The starting design is a 120-residue nanobody set against the GTP-dependent dephospho-CoA kinase of Cenarchaeum symbiosum. Every complex described here is modelled, and every outcome is a prediction rather than a measurement.

Target sequence: MGTLILDSMVNKEAVLREAPPGTILVTVGDVTSERISGFGMTPLLQIIDGKTRRAAHEPAGPPPDVEIIRCENPAGGISPECIETIRRALGSSSPLRLVVSGEEDLLVIPACIYAPDGAVIMYGQPGRGLVAIHVDAGIRYKAKGLLDSVS

Starting binder: QVQLVESGGGMVQPGGSLRLSCAASGFTISDYDMSWVRRAPGKGPEWVSVISSKGGSTSYADSVEGRFTISRDNAKNTLYLQMNSLKPEDTALYYCARHFEEFPGIMAYWGQGTQVTVSS

The two are predicted to dock like this:
Amino acid sequence: MGTLILDSMVNKEAVLREAPPGTILVTVGDVTSERISGFGMTPLLQIIDGKTRRAAHEPAGPPPDVEIIRCENPAGGISPECIETIRRALGSSSPLRLVVSGEEDLLVIPACIYAPDGAVIMYGQPGRGLVAIHVDAGIRYKAKGLLDSVS
Amino acid sequence: QVQLVESGGGMVQPGGSLRLSCAASGFTISDYDMSWVRRAPGKGPEWVSVISSKGGSTSYADSVEGRFTISRDNAKNTLYLQMNSLKPEDTALYYCARHFEEFPGIMAYWGQGTQVTVSS
Repeated sequence: MGTLILDSMVNKEAVLREAPPGTILVTVGDVTSERISGFGMTPLLQIIDGKTRRAAHEPAGPPPDVEIIRCENPAGGISPECIETIRRALGSSSPLRLVVSGEEDLLVIPACIYAPDGAVIMYGQPGRGLVAIHVDAGIRYKAKGLLDSVS
Repeated sequence: QVQLVESGGGMVQPGGSLRLSCAASGFTISDYDMSWVRRAPGKGPEWVSVISSKGGSTSYADSVEGRFTISRDNAKNTLYLQMNSLKPEDTALYYCARHFEEFPGIMAYWGQGTQVTVSS
């Protein structure tokens, strides 16, 4: 369960209300990651596939000091490789950009499992807006249950 | 076991029509928000349409608004996409998807999809 910010109301102030400075932030999706970077914010972890519907525009290169990591995640599932990559990334002390070969949407689930309490996971809800998930034990419990059901 | 089986795709000339079907098993489609999503050659997934579990409200991507209609038949546990005025840009592999209740907008794809090809 998360907080929805309607597309028309997404701006830097709205995002900062959900993820104040010092909050561990994860973004999932190319569009979402670009929006957050455009507000001058650097998530601990950006999860993208590098191939949006707007493929004529390459994603911007990472900001200085953002390391690129990679995993393969076939459509319709959550690969063990990507789970382990996300788990390690969320223990990092510096920002990372995870470039996924395949599809990254379902990786919100392991991000919710391994992010610390109080972290915020942001992703786009098609046709609606930006969802902000505030990780806690309840969210983590539900995410673990979903991961088991998808596998 | 949850399963989604898409059908009804094919080759059609621009301006033509197709109706896609998605037969669901292992769950009741009216209990979930359901979507159509497509993958064009060389592109990632593009959300097309959603029908809500409550009341059957619908929403569409700008690129298909006015041309496509999502619907469901609860007795047959089947989702449909009526596609009219088809364009070459609609060429894609079409999937139906069930939304996760806990994570709105995050979807599961359990089918193989059905190919729609629009060309002269």

Residues are numbered sequentially along each chain, not by an antibody scheme. The binder's CDR3 loop lies on a largely nonpolar surface, where its Phe100, Phe103 and Ile106 meet target residues including Leu106, Val108 and Leu146. From the framework, Arg39 and Glu46 form salt bridges with target Glu103 and Arg53, and Trp47 rests on target Pro126 and Gly127. Each trial alters the best design so far, called the template.

## Trial 1: Met107

Replacing methionine 107 with tryptophan is predicted to reduce affinity. This CDR3 methionine only grazes target Leu106, whereas the bulky indole lies against target Pro126, and the binder shifts. New contacts appear, including backbone hydrogen bonds, but binder Arg39 loses its salt bridge and Phe100 leaves target Leu106 and Val150. Those losses may outweigh the gains, and methionine stays.

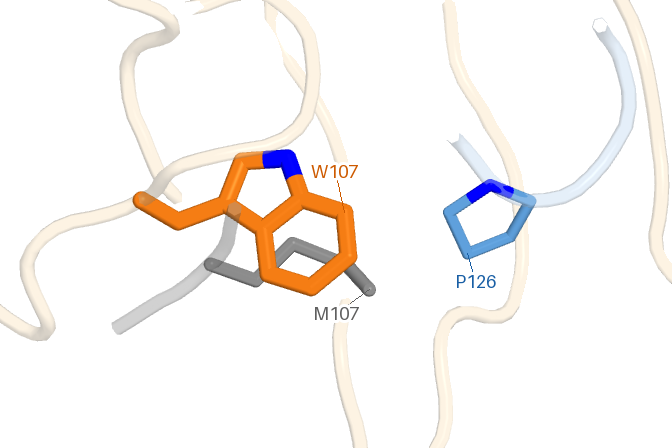
Methionine 107 to tryptophan beside target Pro126, with the old side chain gray, the new one orange and the target blue. Throughout, dashed lines are the polar contacts of just the one model drawn; the discussion ignores those that don't recur across predictions.

## Trial 2: Pro104

Our model suggests that changing proline 104 to threonine greatly hinders recognition of the target. In the template, the backbone of this CDR3 residue hydrogen bonds to target Tyr123; with threonine, no reliable pose emerges. Proline's ring restricts the backbone and may hold it in position for that bond. Proline stays.

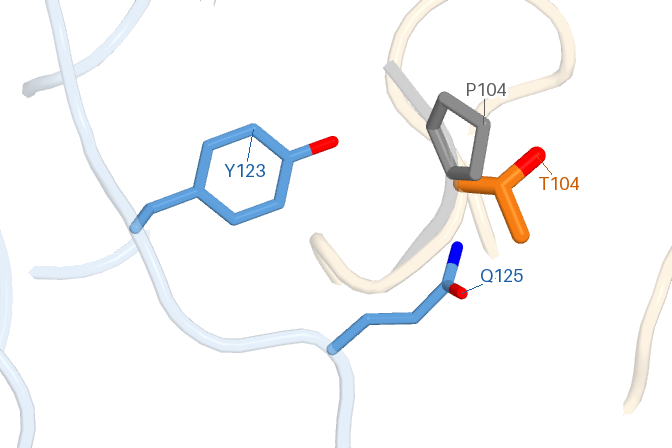
Proline 104 to threonine, near target Tyr123 and Gln125.

## Trial 3: Phe100

If phenylalanine 100 changes to isoleucine, engagement with the target is expected to be preserved. The ring touches target Leu106, Ile109, Leu146 and Val150, while the smaller isoleucine keeps only Leu146. Elsewhere, binder Ser59 gains a hydrogen bond to target Arg128, and binder Arg39 and Lys43 approach like charges. These effects may cancel, and the template is unchanged.

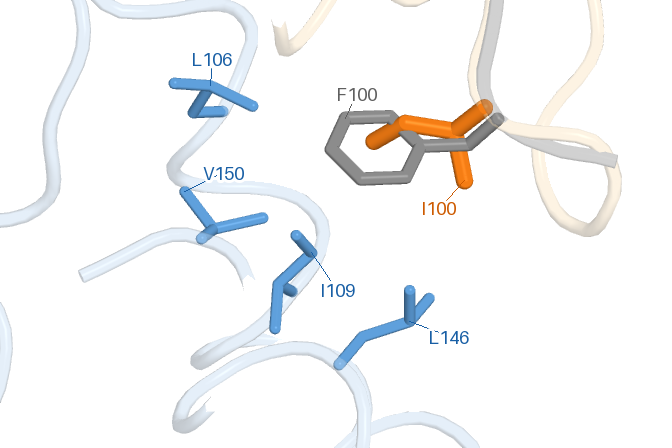
Phenylalanine 100 to isoleucine, among target Leu106, Ile109, Leu146 and Val150.

## Trial 4: Phe103, Pro104 and Ile106

For phenylalanine 103 to glutamate, proline 104 to phenylalanine and isoleucine 106 to phenylalanine together, the prediction is a large loss of affinity. Binder Phe103 normally sits among target Val108, Cys112, Ile133, Ala143 and Leu146, with binder Ile106 against target Asp105, Leu106, Val108 and Tyr123. The variant cannot be placed with confidence and is dropped. A charge in such nonpolar surroundings is probably costly, but no single replacement can be blamed.

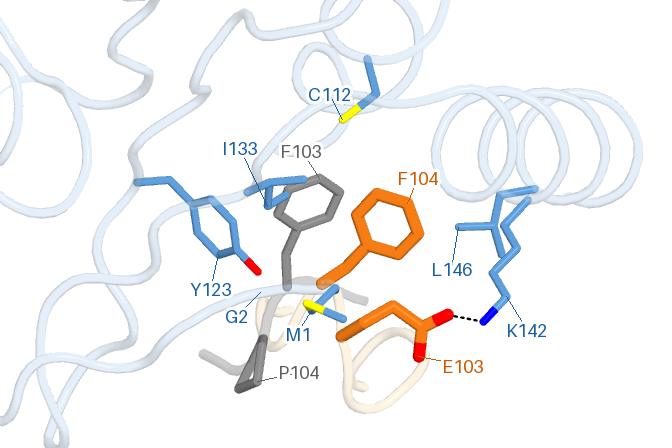
Phenylalanine 103 to glutamate and proline 104 to phenylalanine near target Cys112, Tyr123 and Leu146, with the old binder laid onto the new pose.

## Trial 5: Glu102

Changing glutamate 102 to isoleucine has little effect on modelled recognition. Both side chains reach from CDR3 to target Lys142 and Leu146, and isoleucine adds target Met1. The negative charge therefore seems dispensable despite the nearby lysine, though the template keeps glutamate.

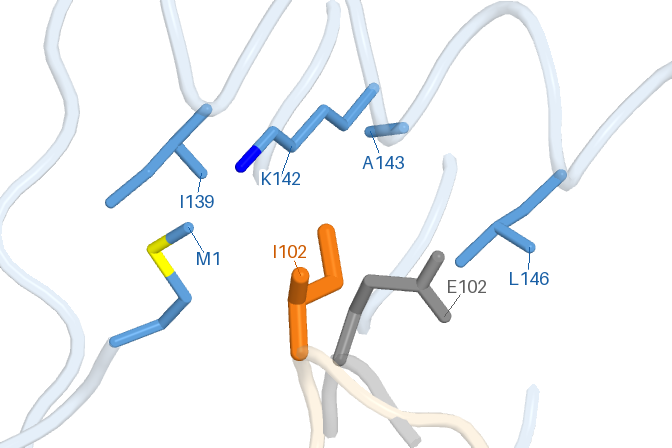
Glutamate 102 to isoleucine, beside target Met1, Lys142 and Leu146.

## Trial 6: Pro104

If proline 104 changes to tyrosine, engagement is expected to be severely impaired. The pose that carries the hydrogen bond to target Tyr123 gives way to an uncertain one. Since small threonine and large tyrosine both fare badly, losing proline's shape is a likelier cause than bulk alone. The template stands.

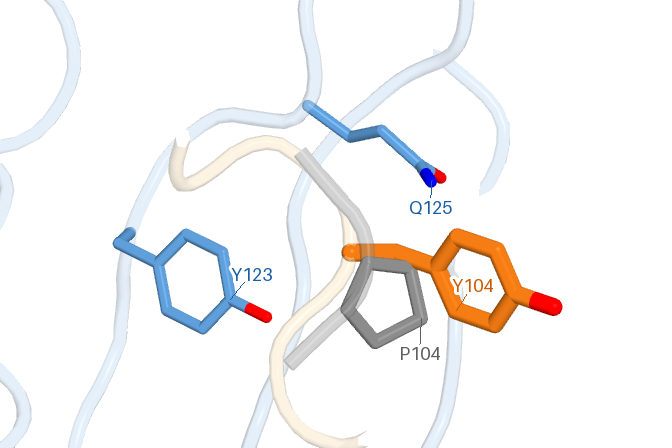
Proline 104 to tyrosine, near target Tyr123 and Gln125.

## Trial 7: Glu102, Pro104 and Gly105

Combining glutamate 102 to tyrosine, proline 104 to leucine and glycine 105 to tyrosine is predicted to reduce affinity sharply. The original stretch touches target Lys142, Leu146 and Tyr123, but the variant has no dependable pose and is discarded. This fits the earlier proline results without isolating any one replacement.

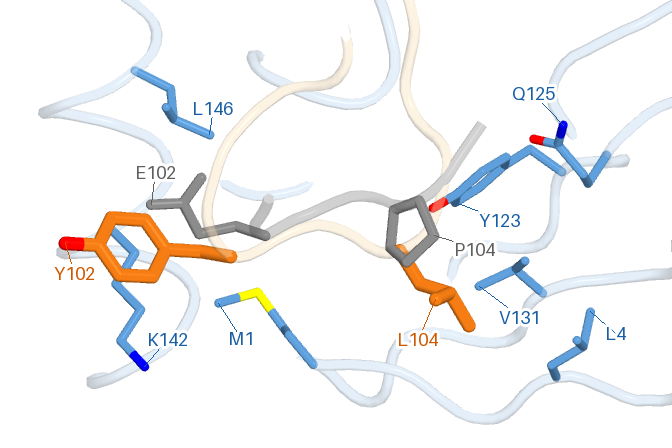
Proline 104 to leucine and glutamate 102 to tyrosine, with target Met1, Tyr123, Gln125 and Leu146.

## Trial 8: Met107

Our model suggests that changing methionine 107 to isoleucine leaves recognition about the same. Either residue just brushes target Leu106. Binder Asp33 and Ser59 gain hydrogen bonds to target Gln125 and Gly127, perhaps offsetting the loss of the binder's Arg39 salt bridge and some Phe100 packing. The replacement is not kept.

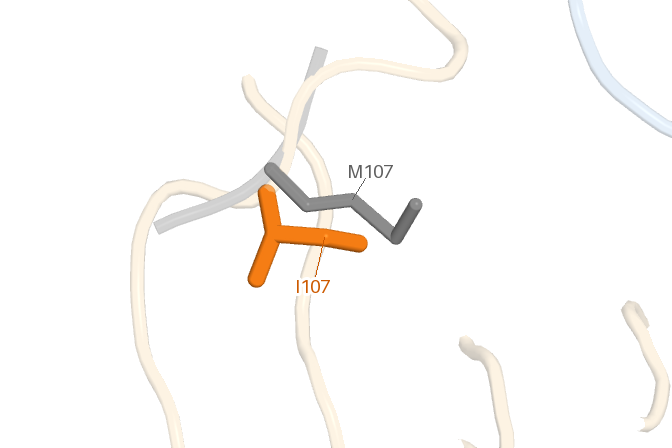
Methionine 107 to isoleucine, with no target residue close enough to draw.

## Trial 9: Met107

With methionine 107 changed to proline, engagement is expected to be impaired. Methionine has little contact to lose, yet the variant finds no convincing pose. Proline removes a backbone hydrogen bond donor and may bend CDR3 unfavorably. Methionine remains.

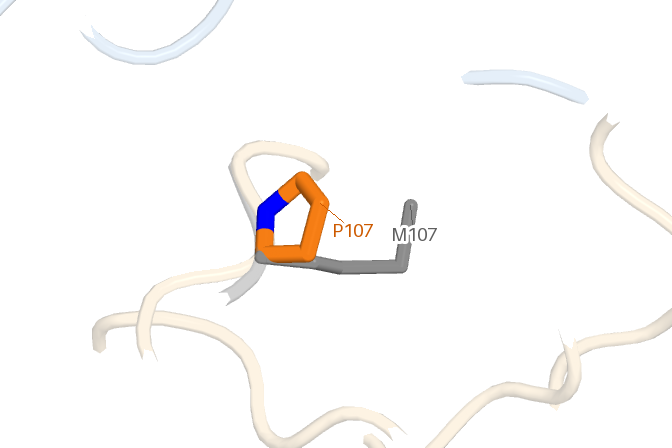
Methionine 107 to proline, with no target residue within drawing range.

## Trial 10: Gly105

The prediction for glycine 105 to serine is a steep fall in affinity. Glycine only skims target Gln125 and Pro126, but with serine the binder has no trustworthy placement. There may be no room for a side chain, or the loop may need backbone angles that favor glycine. The template is retained.

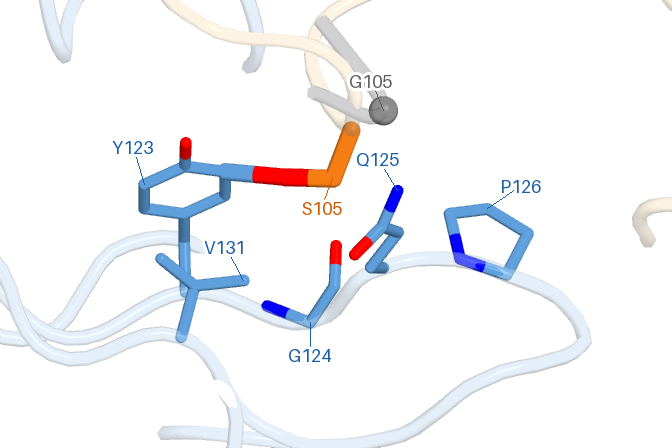
Glycine 105 to serine, near target Tyr123, Gly124, Gln125 and Pro126.

## Trial 11: Ser52, Lys54 and Glu101

Our model suggests that serine 52 to phenylalanine, lysine 54 to aspartate and glutamate 101 to lysine together enhance recognition. In CDR2, Ser52 has no lasting contact, whereas Phe52 lies against target Arg128, and binder Ser59 now meets target Gly127. Aromatic rings suit arginine's flat, positively charged end. Positions 54 and 101 make no steady contact before or after, though this trial alone cannot divide the credit. All three replacements enter the template.

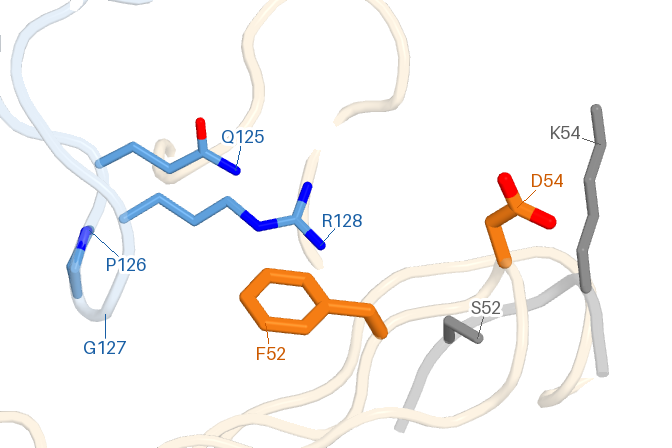
Serine 52 to phenylalanine and lysine 54 to aspartate, with target Gln125 through Arg128.

## Trial 12: Gly105

If the new template takes on glycine 105 to serine, engagement is expected to suffer greatly. The light touch on target Gln125 and Pro126 again gives way to an unreliable pose, so the added CDR2 contacts apparently cannot compensate. Glycine stays.

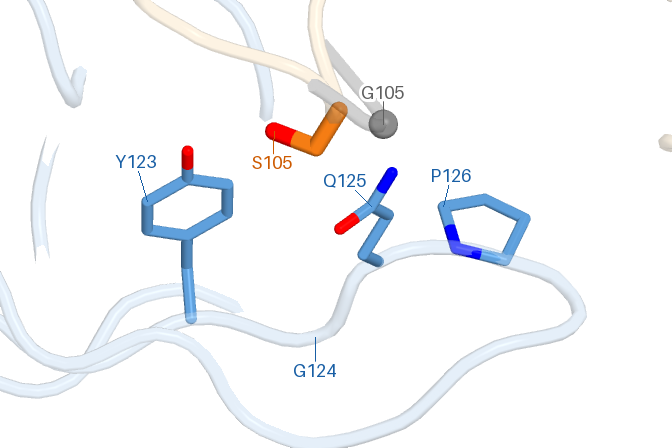
Glycine 105 to serine, beside target Tyr123 through Pro126.

## Trial 13: Phe52

Reverting phenylalanine 52 to serine is predicted to lower affinity. The contact with target Arg128 disappears, as does the packing of binder Ser59 against target Gly127, although binder Lys43 picks up target Ala55. Because the binder still carries Asp54 and Lys101, this reversal isolates a contribution from Phe52, which is retained.

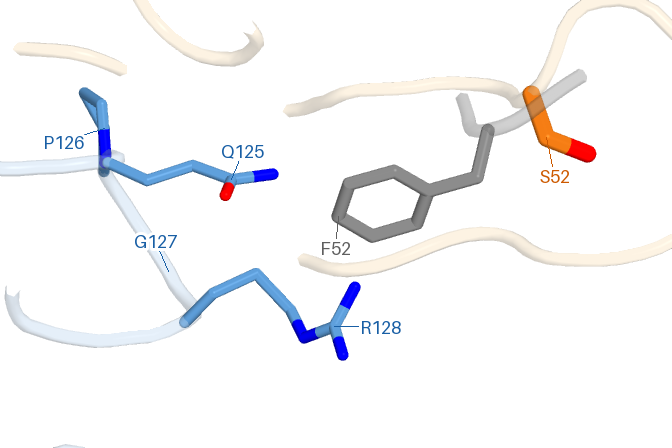
Phenylalanine 52 to serine, with target Gln125 through Arg128.

## Trial 14: Phe100

Changing phenylalanine 100 to leucine enhances modelled recognition. The ring lies against target Leu106, Ile109, Leu146 and Val150, while leucine only grazes the first two, so the contacts do not explain the gain. Leucine's shape may let CDR3 settle in a way that phenylalanine and isoleucine do not. Leu100 joins the template.

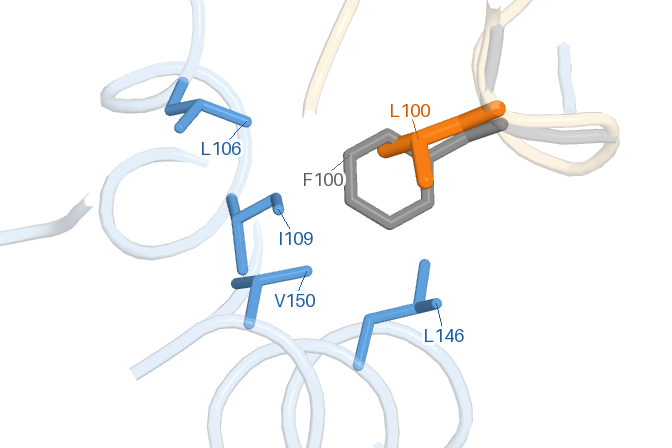
Phenylalanine 100 to leucine, among target Leu106, Ile109, Leu146 and Val150.

## Trial 15: Ile106

If binder isoleucine 106 changes to leucine, engagement is expected to be slightly enhanced. Leucine keeps the contacts with target Asp105, Val108 and Tyr123 but gives up the target's own Leu106. Moving the branch point away from the backbone may ease the fit. The replacement is carried forward.

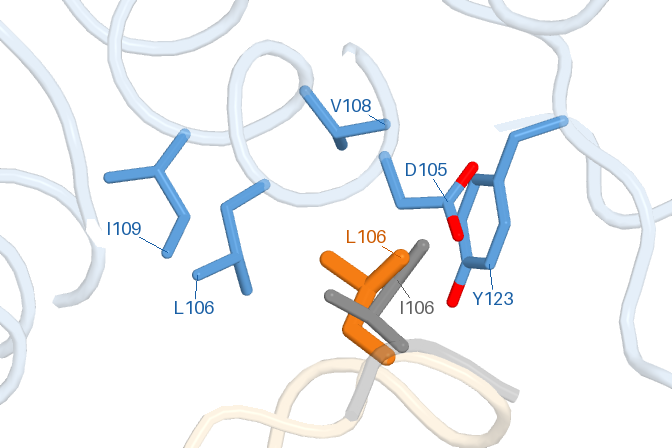
Isoleucine 106 to leucine, with target Asp105, Leu106, Val108 and Tyr123.

## Trial 16: Val50

For valine 50 to tryptophan, the prediction is reduced affinity. This CDR2 valine scarcely reaches target Pro126, while tryptophan spreads across target Gln125, Pro126 and Arg128. The backbone of binder Pro104 gains a hydrogen bond to target Gln125, but binder Pro45, Ser59 and Pro104 all lose packing. The indole may push its neighbors out of place, and valine stays.

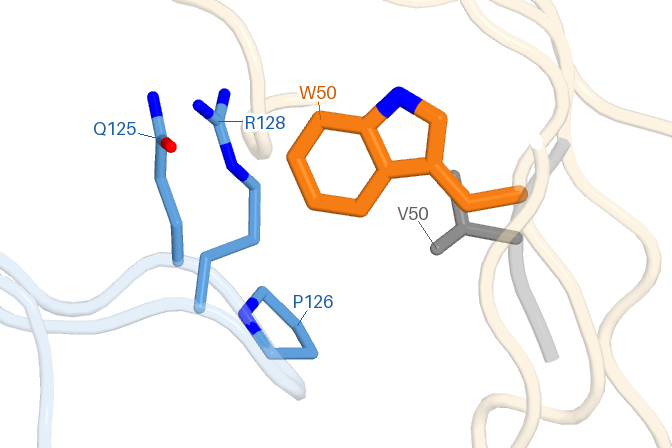
Valine 50 to tryptophan, beside target Gln125, Pro126 and Arg128.

## The resulting design

The best design is the template from trial 15: QVQLVESGGGMVQPGGSLRLSCAASGFTISDYDMSWVRRAPGKGPEWVSVIFSDGGSTSYADSVEGRFTISRDNAKNTLYLQMNSLKPEDTALYYCARHLKEFPGLMAYWGQGTQVTVSS

It carries Phe52, Asp54, Leu100, Lys101 and Leu106. It is predicted to bind far better than the starting design, with moderate confidence in the modelled interface.

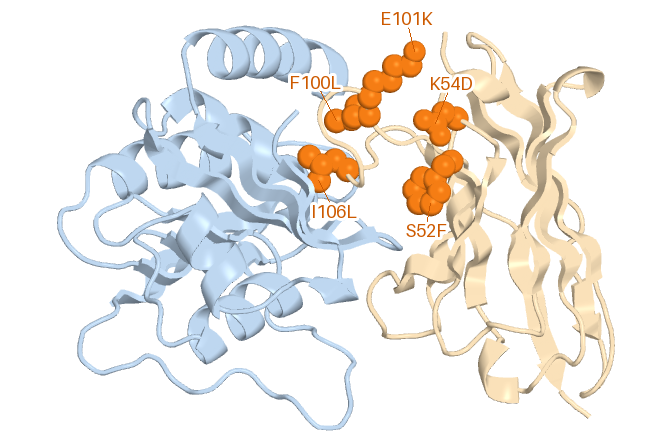
The whole final complex, with the target pale blue, the binder pale orange and the side chains that differ from the start as orange spheres.

Against this target, the predictions favor a CDR3 that keeps its shape and presents nonpolar side chains. Binder Phe103 covers the patch around target Val108, Cys112, Ile133 and Leu146, although it is never varied alone. Leucine is preferred at binder position 100 and slightly preferred at 106, while 102 accepts glutamate or isoleucine. Pro104, bonded through its backbone to target Tyr123, and Gly105 tolerate none of the replacements tried.

Outside CDR3, the favored design sets an aromatic ring at position 52 against target Arg128, rests Trp47 and Ser59 on the loop around target Gly127, and pairs Arg39 with target Glu103. The predictions argue against disturbing binder Pro104 or Gly105, placing proline at 107, or adding tryptophan at 50 or 107, where new contacts come at the cost of existing ones.